The starting design is a 76-residue minibinder that lays two helices against its target, an iron-sulfur cluster assembly accessory protein. All structures and binding outcomes here are predictions, with no experimental data behind them.

Target: MSIKVTDNAFKRVDELIKLESNPSLVLRVVVDGGGCSGFVYNYALVSSNDITKDDCIIEKDNIKVVIDEISQQLMVDCIIDFIEELGSSYFEIRNPLAKNKCGCGNSFSV

Starting design: SKAAKRATYQKQLRVYQFIYRALQKFERLKKARIRAVAPGSKEDRDNKRMLRKVYRLMRTARRMIRYYKRKLRELN

The predicted pose of the binder on its target:
């Protein structure tokens, strides 16, 4: 089982942490219910003190992305990326289980 | 086509059923852990928070299972 984070995503997390001026922050990625396709991804900067022994930690150059125990079950083999396009930028999760995305891009169905 | 839609709905149903069964297993593990740790401890609070999330996700999975079962009935 592996969850991967691209260099673009790590770079964006680093930028966000610097904007908050708090180097102890990590990016928490959460799968939750309530999206138009059933599940939704949520992203939040949280204190590294919130990391638990059951979290999956993906790290590069002291930048951490953490995923809780339950969300890991729904993110098997996912790739977390950061996409920059003309007029927009956003985190994207490529999930091999997902057949359809909602038009908002933050939800998925399996 | 009708056959292609049926195959898609069947696949989606199976995946949500798999997710639901995984959540049930995780529910049981978290309940057992809550009974094993000191009440009020950080681990106790963390496990209870996680169990509430399990129930939210189980409700979502049940909703999607019902949805795809209905779509399959409509194709028959």
């Amino acid at each position: 089982m592996s969850i991967k984070v691209t260099d673009n995503a790590f770079k964006r997390v680093d930028e966000l942490i610097k904007l908050e001026s708090n180097p102890s922050l990590v990016l928490r990625v959460v799968v939750d219910g309530g999206g138009c396709s059933g599940f939704v991804y949520n992203y939040a900067l949280v204190s590294s003190n919130d990391i638990t022994k059951d979290d999956c930690i993906i790290e590069k150059d002291n930048i951490k992305v953490v995923i809780d125990e339950i969300s890991q079950q729904l993110m098997v083999d996912c790739i977390i990326d950061f996409i920059e396009e003309l007029g927009s930028s956003y985190f994207e999760i490529r999930n091999p289980l997902a057949k359809n995305k909602c038009g908002c891009g933050n939800s998925f169905s399996v | 086509s009708k056959a292609a839609k049926r195959a898609t709905y069947q696949k989606q149903l199976r995946v949500y059923q798999f997710i639901y069964r995984a959540l049930q297993k995780f529910e049981r593990l978290k309940k057992a852990r809550i009974r094993a740790v000191a009440p009020g401890s950080k681990e106790d609070r963390d496990n209870k928070r996680m169990l509430r999330k399990v129930y939210r996700l189980m409700r979502t999975a049940r909703r999607m299972i019902r949805y795809y079962k209905r779509k399959l009935r409509e194709l028959n």

The binder's first helix rests on target Val110, Phe39, Leu74 and Ile70 and forms salt bridges with Asp54 and Glu69. Its second helix also covers target Ile70 and Phe39, and pairs basic side chains with Asp32 and Asp68. Each trial changes the binder and is compared with the parent sequence, the best design so far.

## Trial 1: Val15→Ile

The predicted outcome for Val15→Ile is essentially no change in affinity. Both side chains lean on target Val110, and the extra carbon finds no new partner. Valine stays.

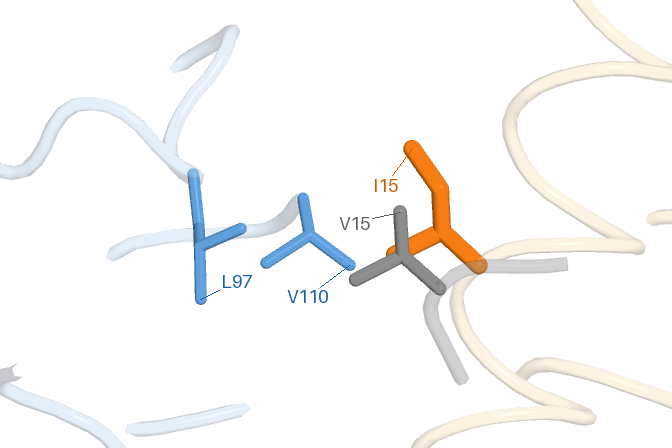
Val15→Ile near target Leu97 and Val110, with the old side chain gray, the new one orange and target residues blue. Throughout, dashed lines are the polar contacts of just the one model drawn; only those that persist from model to model count as bonds in the text.

## Trial 2: Gln12→Met + Met50→Lys

Our calculations indicate that Gln12→Met + Met50→Lys disfavors complex formation. In the parent sequence, Gln12 hydrogen-bonds to the backbone of target Val110, and Met50 lies against target Asp68 and Ile70. The variant cannot be placed reliably, and either change could be responsible.

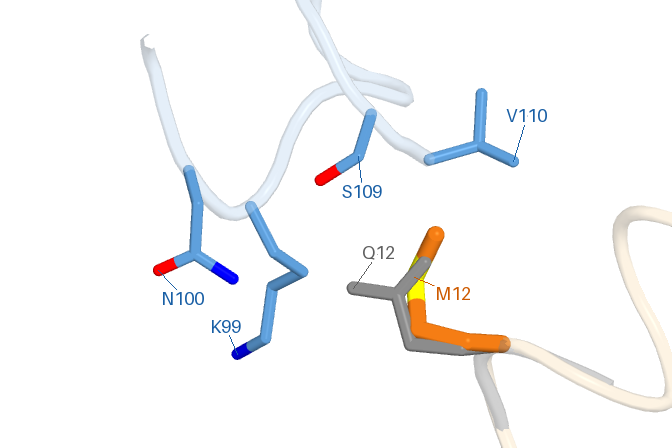
Gln12→Met overlaid on the parent pose, near target Lys99 and Val110.

## Trial 3: Glu43→His + Lys53→Glu

Should Glu43→His + Lys53→Glu be adopted, the target is expected to be held more weakly. Binder Glu43 originally pairs with target Lys53, and binder Lys53 with target Asp68. No dependable pose emerges, but both salt bridges are presumably lost, and the new glutamate may repel Asp68.

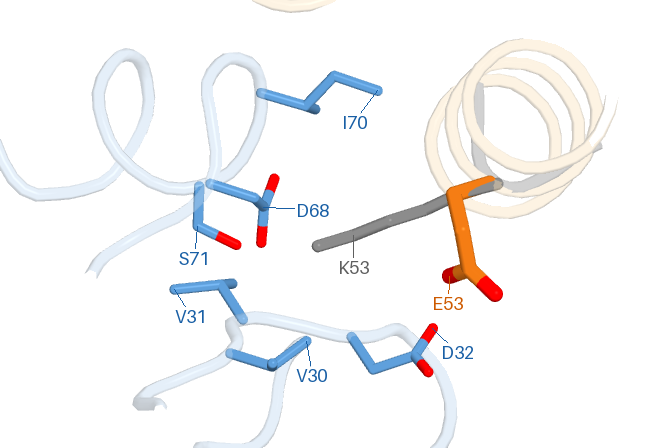
Binder Lys53→Glu overlaid on the parent pose, near target Asp32, Asp68 and Ile70.

## Trial 4: Leu57→Arg

With Leu57→Arg, the binder's modelled hold on the target loosens. Leucine sits against target Asp32 and Phe39. The variant's placement is uncertain, but a long, charged side chain probably fits poorly where a compact hydrocarbon meets the ring.

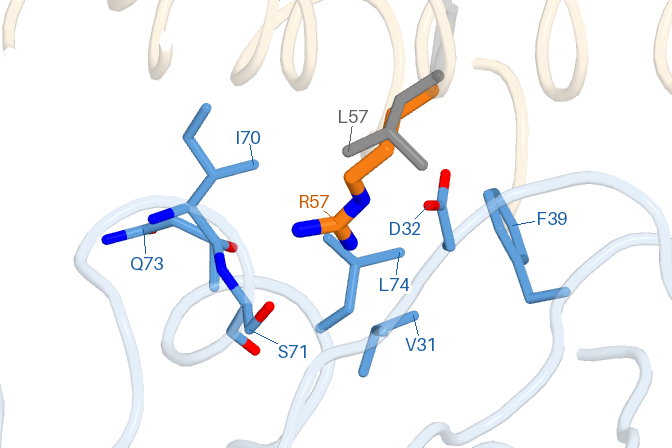
Leu57→Arg overlaid on the parent pose, near target Asp32, Phe39 and Leu74.

## Trial 5: Asp46→His

For Asp46→His, the prediction is a large gain of affinity. Aspartate only grazes target Thr52, whereas histidine rests on it and hydrogen-bonds to target Glu69. Replacing a negative charge with a hydrogen-bond donor likely suits this acidic patch.

Elsewhere, binder Phe26 and Lys42 reach target Gln73 and Asn49, respectively, while some contacts with the target's glycine-rich loop lapse. His46 joins the parent sequence.

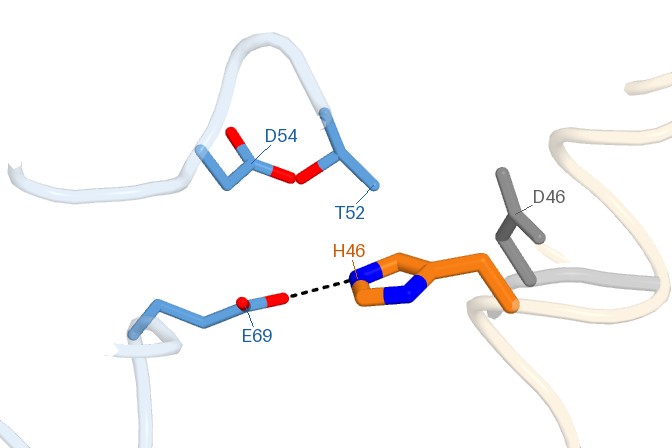
Asp46→His beside target Thr52, Asp54 and Glu69.

## Trial 6: Met50→Lys

Our calculations indicate that Met50→Lys strongly disfavors binding. Methionine spreads across target Asp68, Glu69 and Ile70, while lysine offers only a salt bridge to Glu69. Binder Lys30 also loses its bridge to target Asp54. Even among acids, packing appears to matter more here than charge.

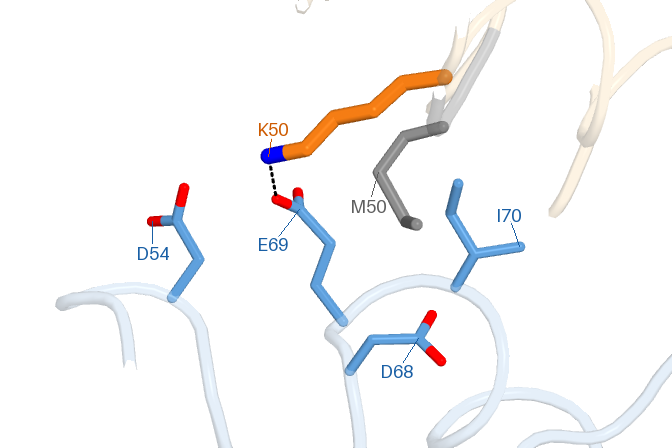
Met50→Lys among target Asp68, Glu69 and Ile70.

## Trial 7: Ile19→Met

If Ile19→Met is adopted, the target is predicted to be held about as tightly. The side chain keeps target Leu74 and trades Val110 for Phe39. Neighboring binder residues gain some contacts but lose hydrogen bonds to target Val110, apparently an even exchange. Isoleucine stays.

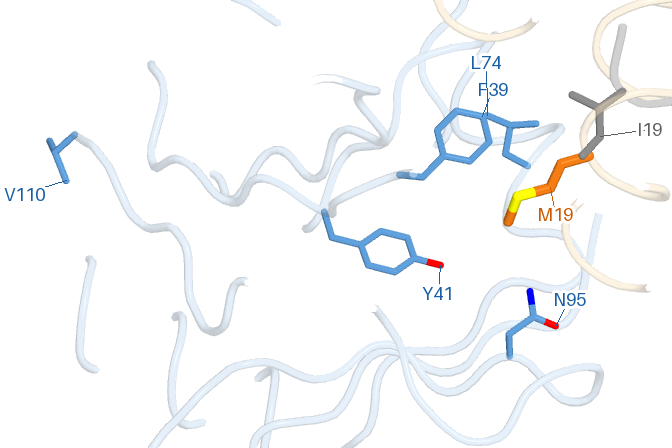
Ile19→Met with target Phe39, Leu74 and Val110.

## Trial 8: Lys11→Arg + Leu23→Ser

With Lys11→Arg + Leu23→Ser, the computed hold loosens sharply. Arginine preserves a positive charge near the like-charged target Lys99, and serine gives up leucine's faint contact with target Ile70. These small differences do not explain so large a loss.

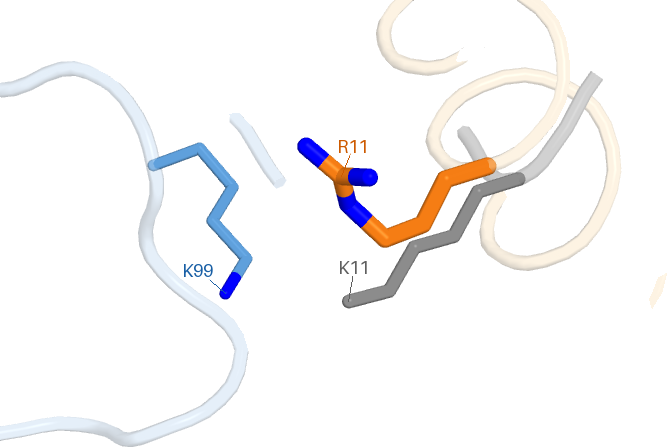
Lys11→Arg near target Lys99.

## Trial 9: Lys53→Asn

The predicted result of Lys53→Asn is a loss of affinity. Asparagine retains the hydrogen bond to the backbone of target Val31. It forfeits lysine's salt bridge with target Asp68, hydrogen bond to Ser71 and packing against Ile70, probably because it is short and uncharged.

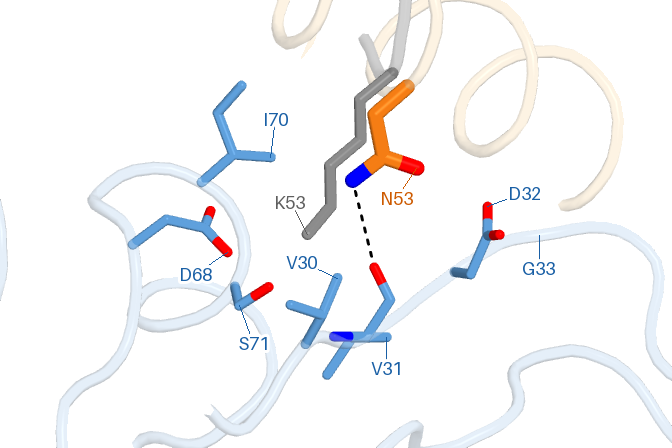
Binder Lys53→Asn with target Val31, Asp68, Ile70 and Ser71.

## Trial 10: Val15→Tyr + Val54→Tyr

By our calculations, Val15→Tyr + Val54→Tyr heavily disfavors the complex. The valines sit on target Val110 and Ile70, respectively, and the variant finds no trustworthy pose. One or both rings may be too bulky for these spaces.

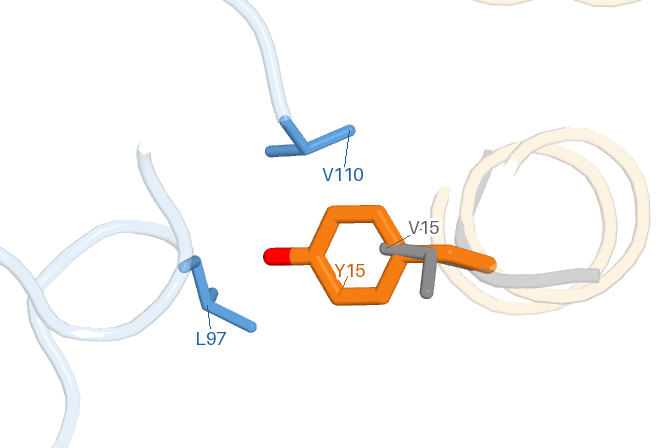
Val15→Tyr overlaid on the parent pose, near target Leu97 and Val110.

## Trial 11: Glu43→Gln

Should Glu43→Gln be adopted, the target is expected to be held far more weakly. Glutamate now only brushes target Lys53, and glutamine makes no lasting contact. Binder Tyr16 and Lys42 also lose hydrogen bonds to the target backbone. Lost charge attraction may contribute, but the local contacts leave the size of the drop unexplained.

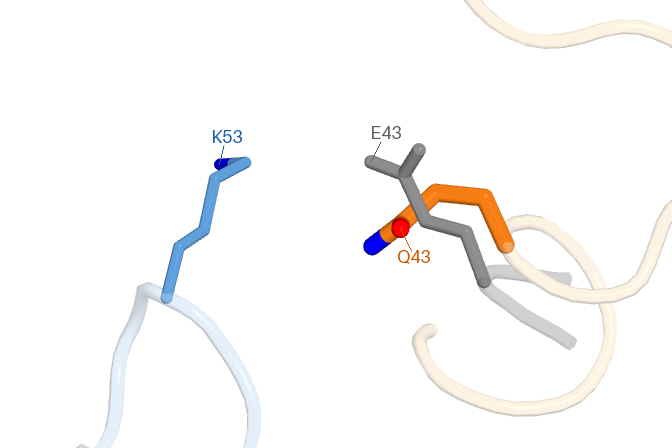
Glu43→Gln near target Lys53.

## Trial 12: Gln12→Leu + Leu57→Asp

With Gln12→Leu + Leu57→Asp, the predicted grip weakens greatly. The variant has no reliable pose, so the reasons are inferred. A leucine side chain cannot replace Gln12's hydrogen bond to target Val110, and aspartate puts an acid beside target Asp32 and the nonpolar Phe39 and Leu74.

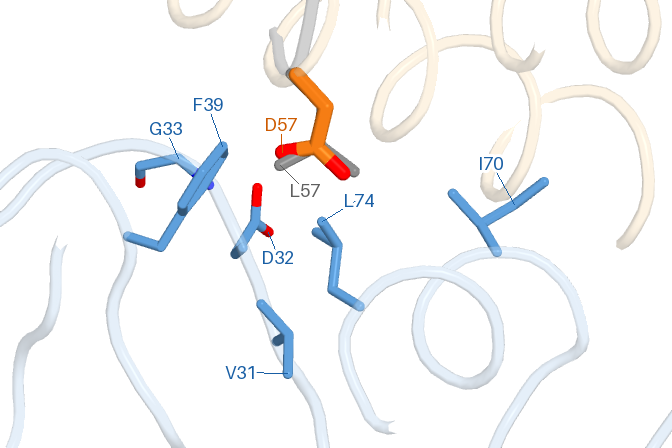
Leu57→Asp overlaid on the parent pose, near target Asp32, Phe39 and Leu74.

## Trial 13: Lys30→Arg + Arg56→Lys

For Lys30→Arg + Arg56→Lys, the computed outcome is a large loss of affinity. Arg30 keeps the salt bridges to target Asp54 and Glu69 but no longer lies along Glu69. Lys56 touches target Gly33 instead of pairing with Asp32. Both changes preserve charge, which suggests that shape matters at one or both sites.

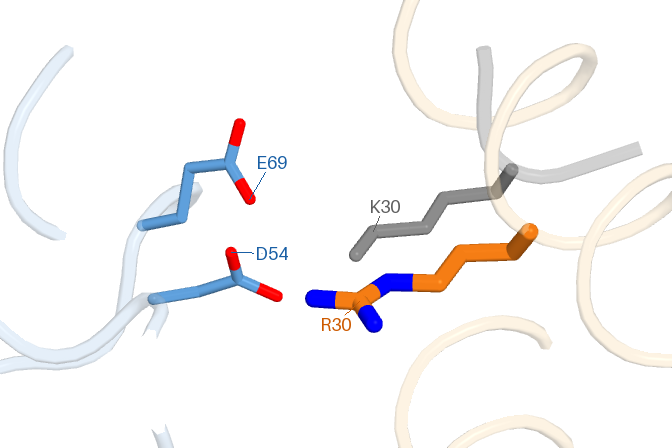
Lys30→Arg with target Asp54 and Glu69.

## Trial 14: Ile19→Val

Our calculations indicate that Ile19→Val is roughly neutral toward binding. The smaller valine still meets target Leu74 but lets go of Val110, a contact that seems dispensable at this position. Isoleucine is retained.

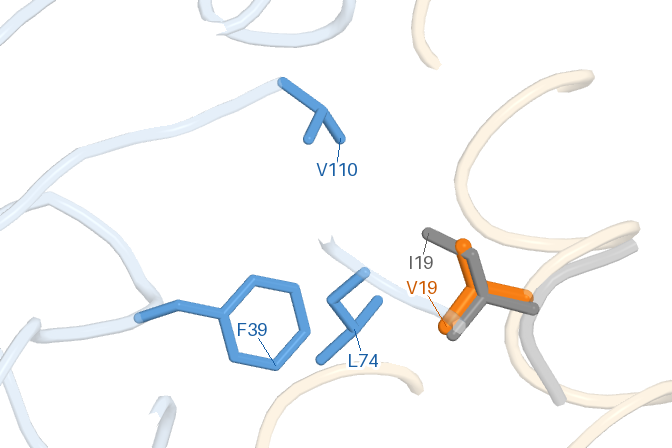
Ile19→Val near target Phe39, Leu74 and Val110.

## Trial 15: Lys53→Leu

If Lys53→Leu is adopted, the target is predicted to be held far more tightly. Leucine gives up lysine's salt bridge and hydrogen bonds and nestles against target Val30, Asp32 and Ile70. Binder Leu57 gains target Val31, and binder Thr60 hydrogen-bonds to the backbone of target Gly34.

Lysine's bonds may scarcely repay the cost of pulling its charge out of water. Leucine avoids that cost and supplies packing that asparagine does not. Leu53 is carried forward.

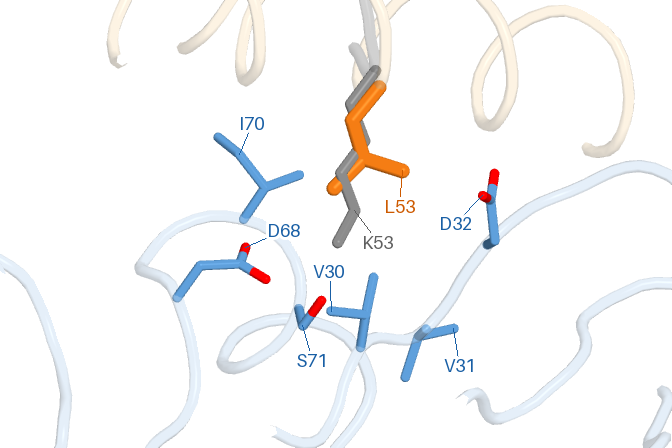
Binder Lys53→Leu among target Val30, Asp32, Asp68 and Ile70.

## Trial 16: Lys30→Tyr

With Lys30→Tyr, the modelled hold is about unchanged. Tyrosine replaces the salt bridge to target Glu69 with a hydrogen bond and reaches target Ile70. Binder Arg33 picks up Glu69 as His46 and Met50 release it, so gains and losses seem to cancel. Lysine stays.

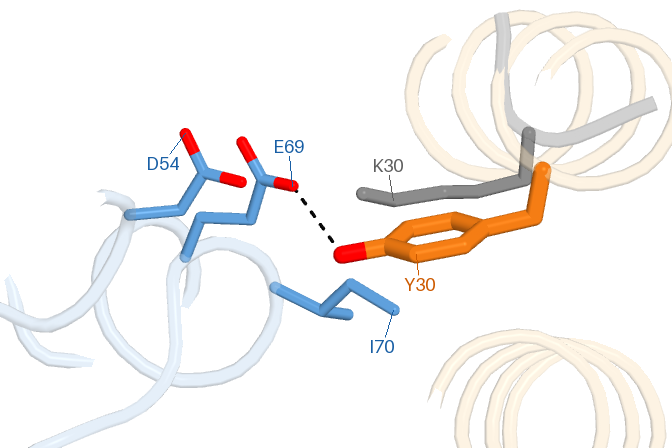
Lys30→Tyr beside target Asp54, Glu69 and Ile70.

## Trial 17: Gln12→Phe + Arg56→Lys

The prediction for Gln12→Phe + Arg56→Lys is a loss of affinity. Phenylalanine still touches target Lys99 and Val110 but loses the hydrogen bond to Val110, while Lys56 this time keeps the bridge to target Asp32. The missing bond is a plausible cause, though neither change is tested alone.

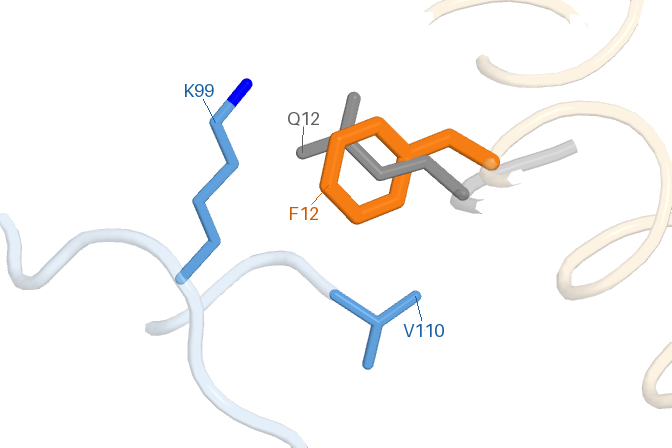
Gln12→Phe near target Lys99 and Val110.

## Trial 18: Ala22→Ile + Tyr67→Arg

Our calculations indicate that Ala22→Ile + Tyr67→Arg favors complex formation. Neither original residue engages the target steadily. Ile22 now rests on target Gln73, while binder Arg67 and Arg63 hydrogen-bond to the backbone of target Cys36 and Gly35, respectively. Either extension of the interface could account for the gain, and both changes are kept.

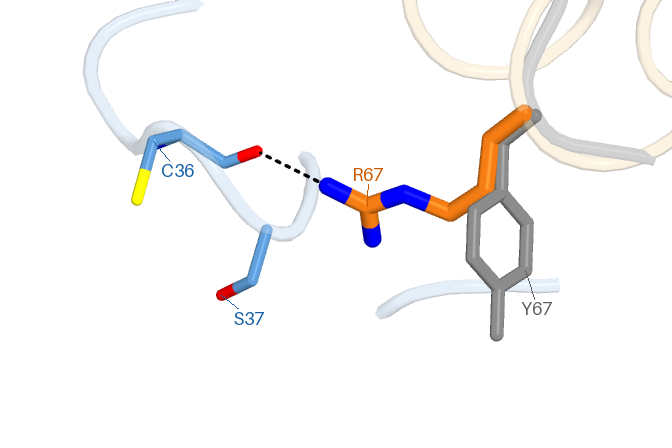
Tyr67→Arg beside target Cys36 and Ser37.

## The resulting design

The best design combines Ala22→Ile + Asp46→His + Lys53→Leu + Tyr67→Arg. Its interface is modelled with confidence, and its predicted binding is far better than the starting design's.

Final sequence: SKAAKRATYQKQLRVYQFIYRILQKFERLKKARIRAVAPGSKEDRHNKRMLRLVYRLMRTARRMIRRYKRKLRELN

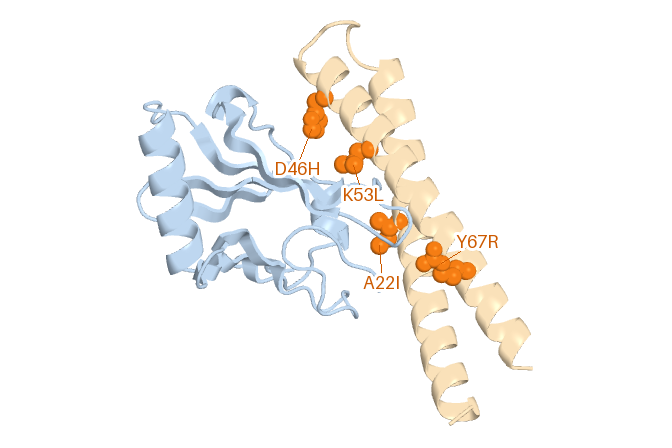
The final complex, with the target pale blue, the binder pale orange and side chains that differ from the start as orange spheres.

## What this target wants from a binder

The predictions favor a nonpolar center, with binder Phe26, Met50, Leu53 and Val54 around target Ile70, and binder Tyr16, Ile19 and Leu57 on target Phe39. Binder position 19 also accepts methionine or valine, and position 15 accepts isoleucine.

Around that center, they favor well-placed polar groups: a donor such as His46 facing target Glu69, Lys30 or a tyrosine beside the same acid, and Glu43 despite its scant contact. Combined changes suggest keeping Gln12 on the backbone of target Val110 and Arg56 on target Asp32, and adding Ile22 and Arg67 together at the edges.

The predictions argue against lysine at binder position 50, charge at 57 and a short polar residue at 53, as well as paired tyrosines at 15 and 54 or Arg11 combined with Ser23. Near the center, methionine and leucine fare better than the basic residues tried, even with a target acid close by.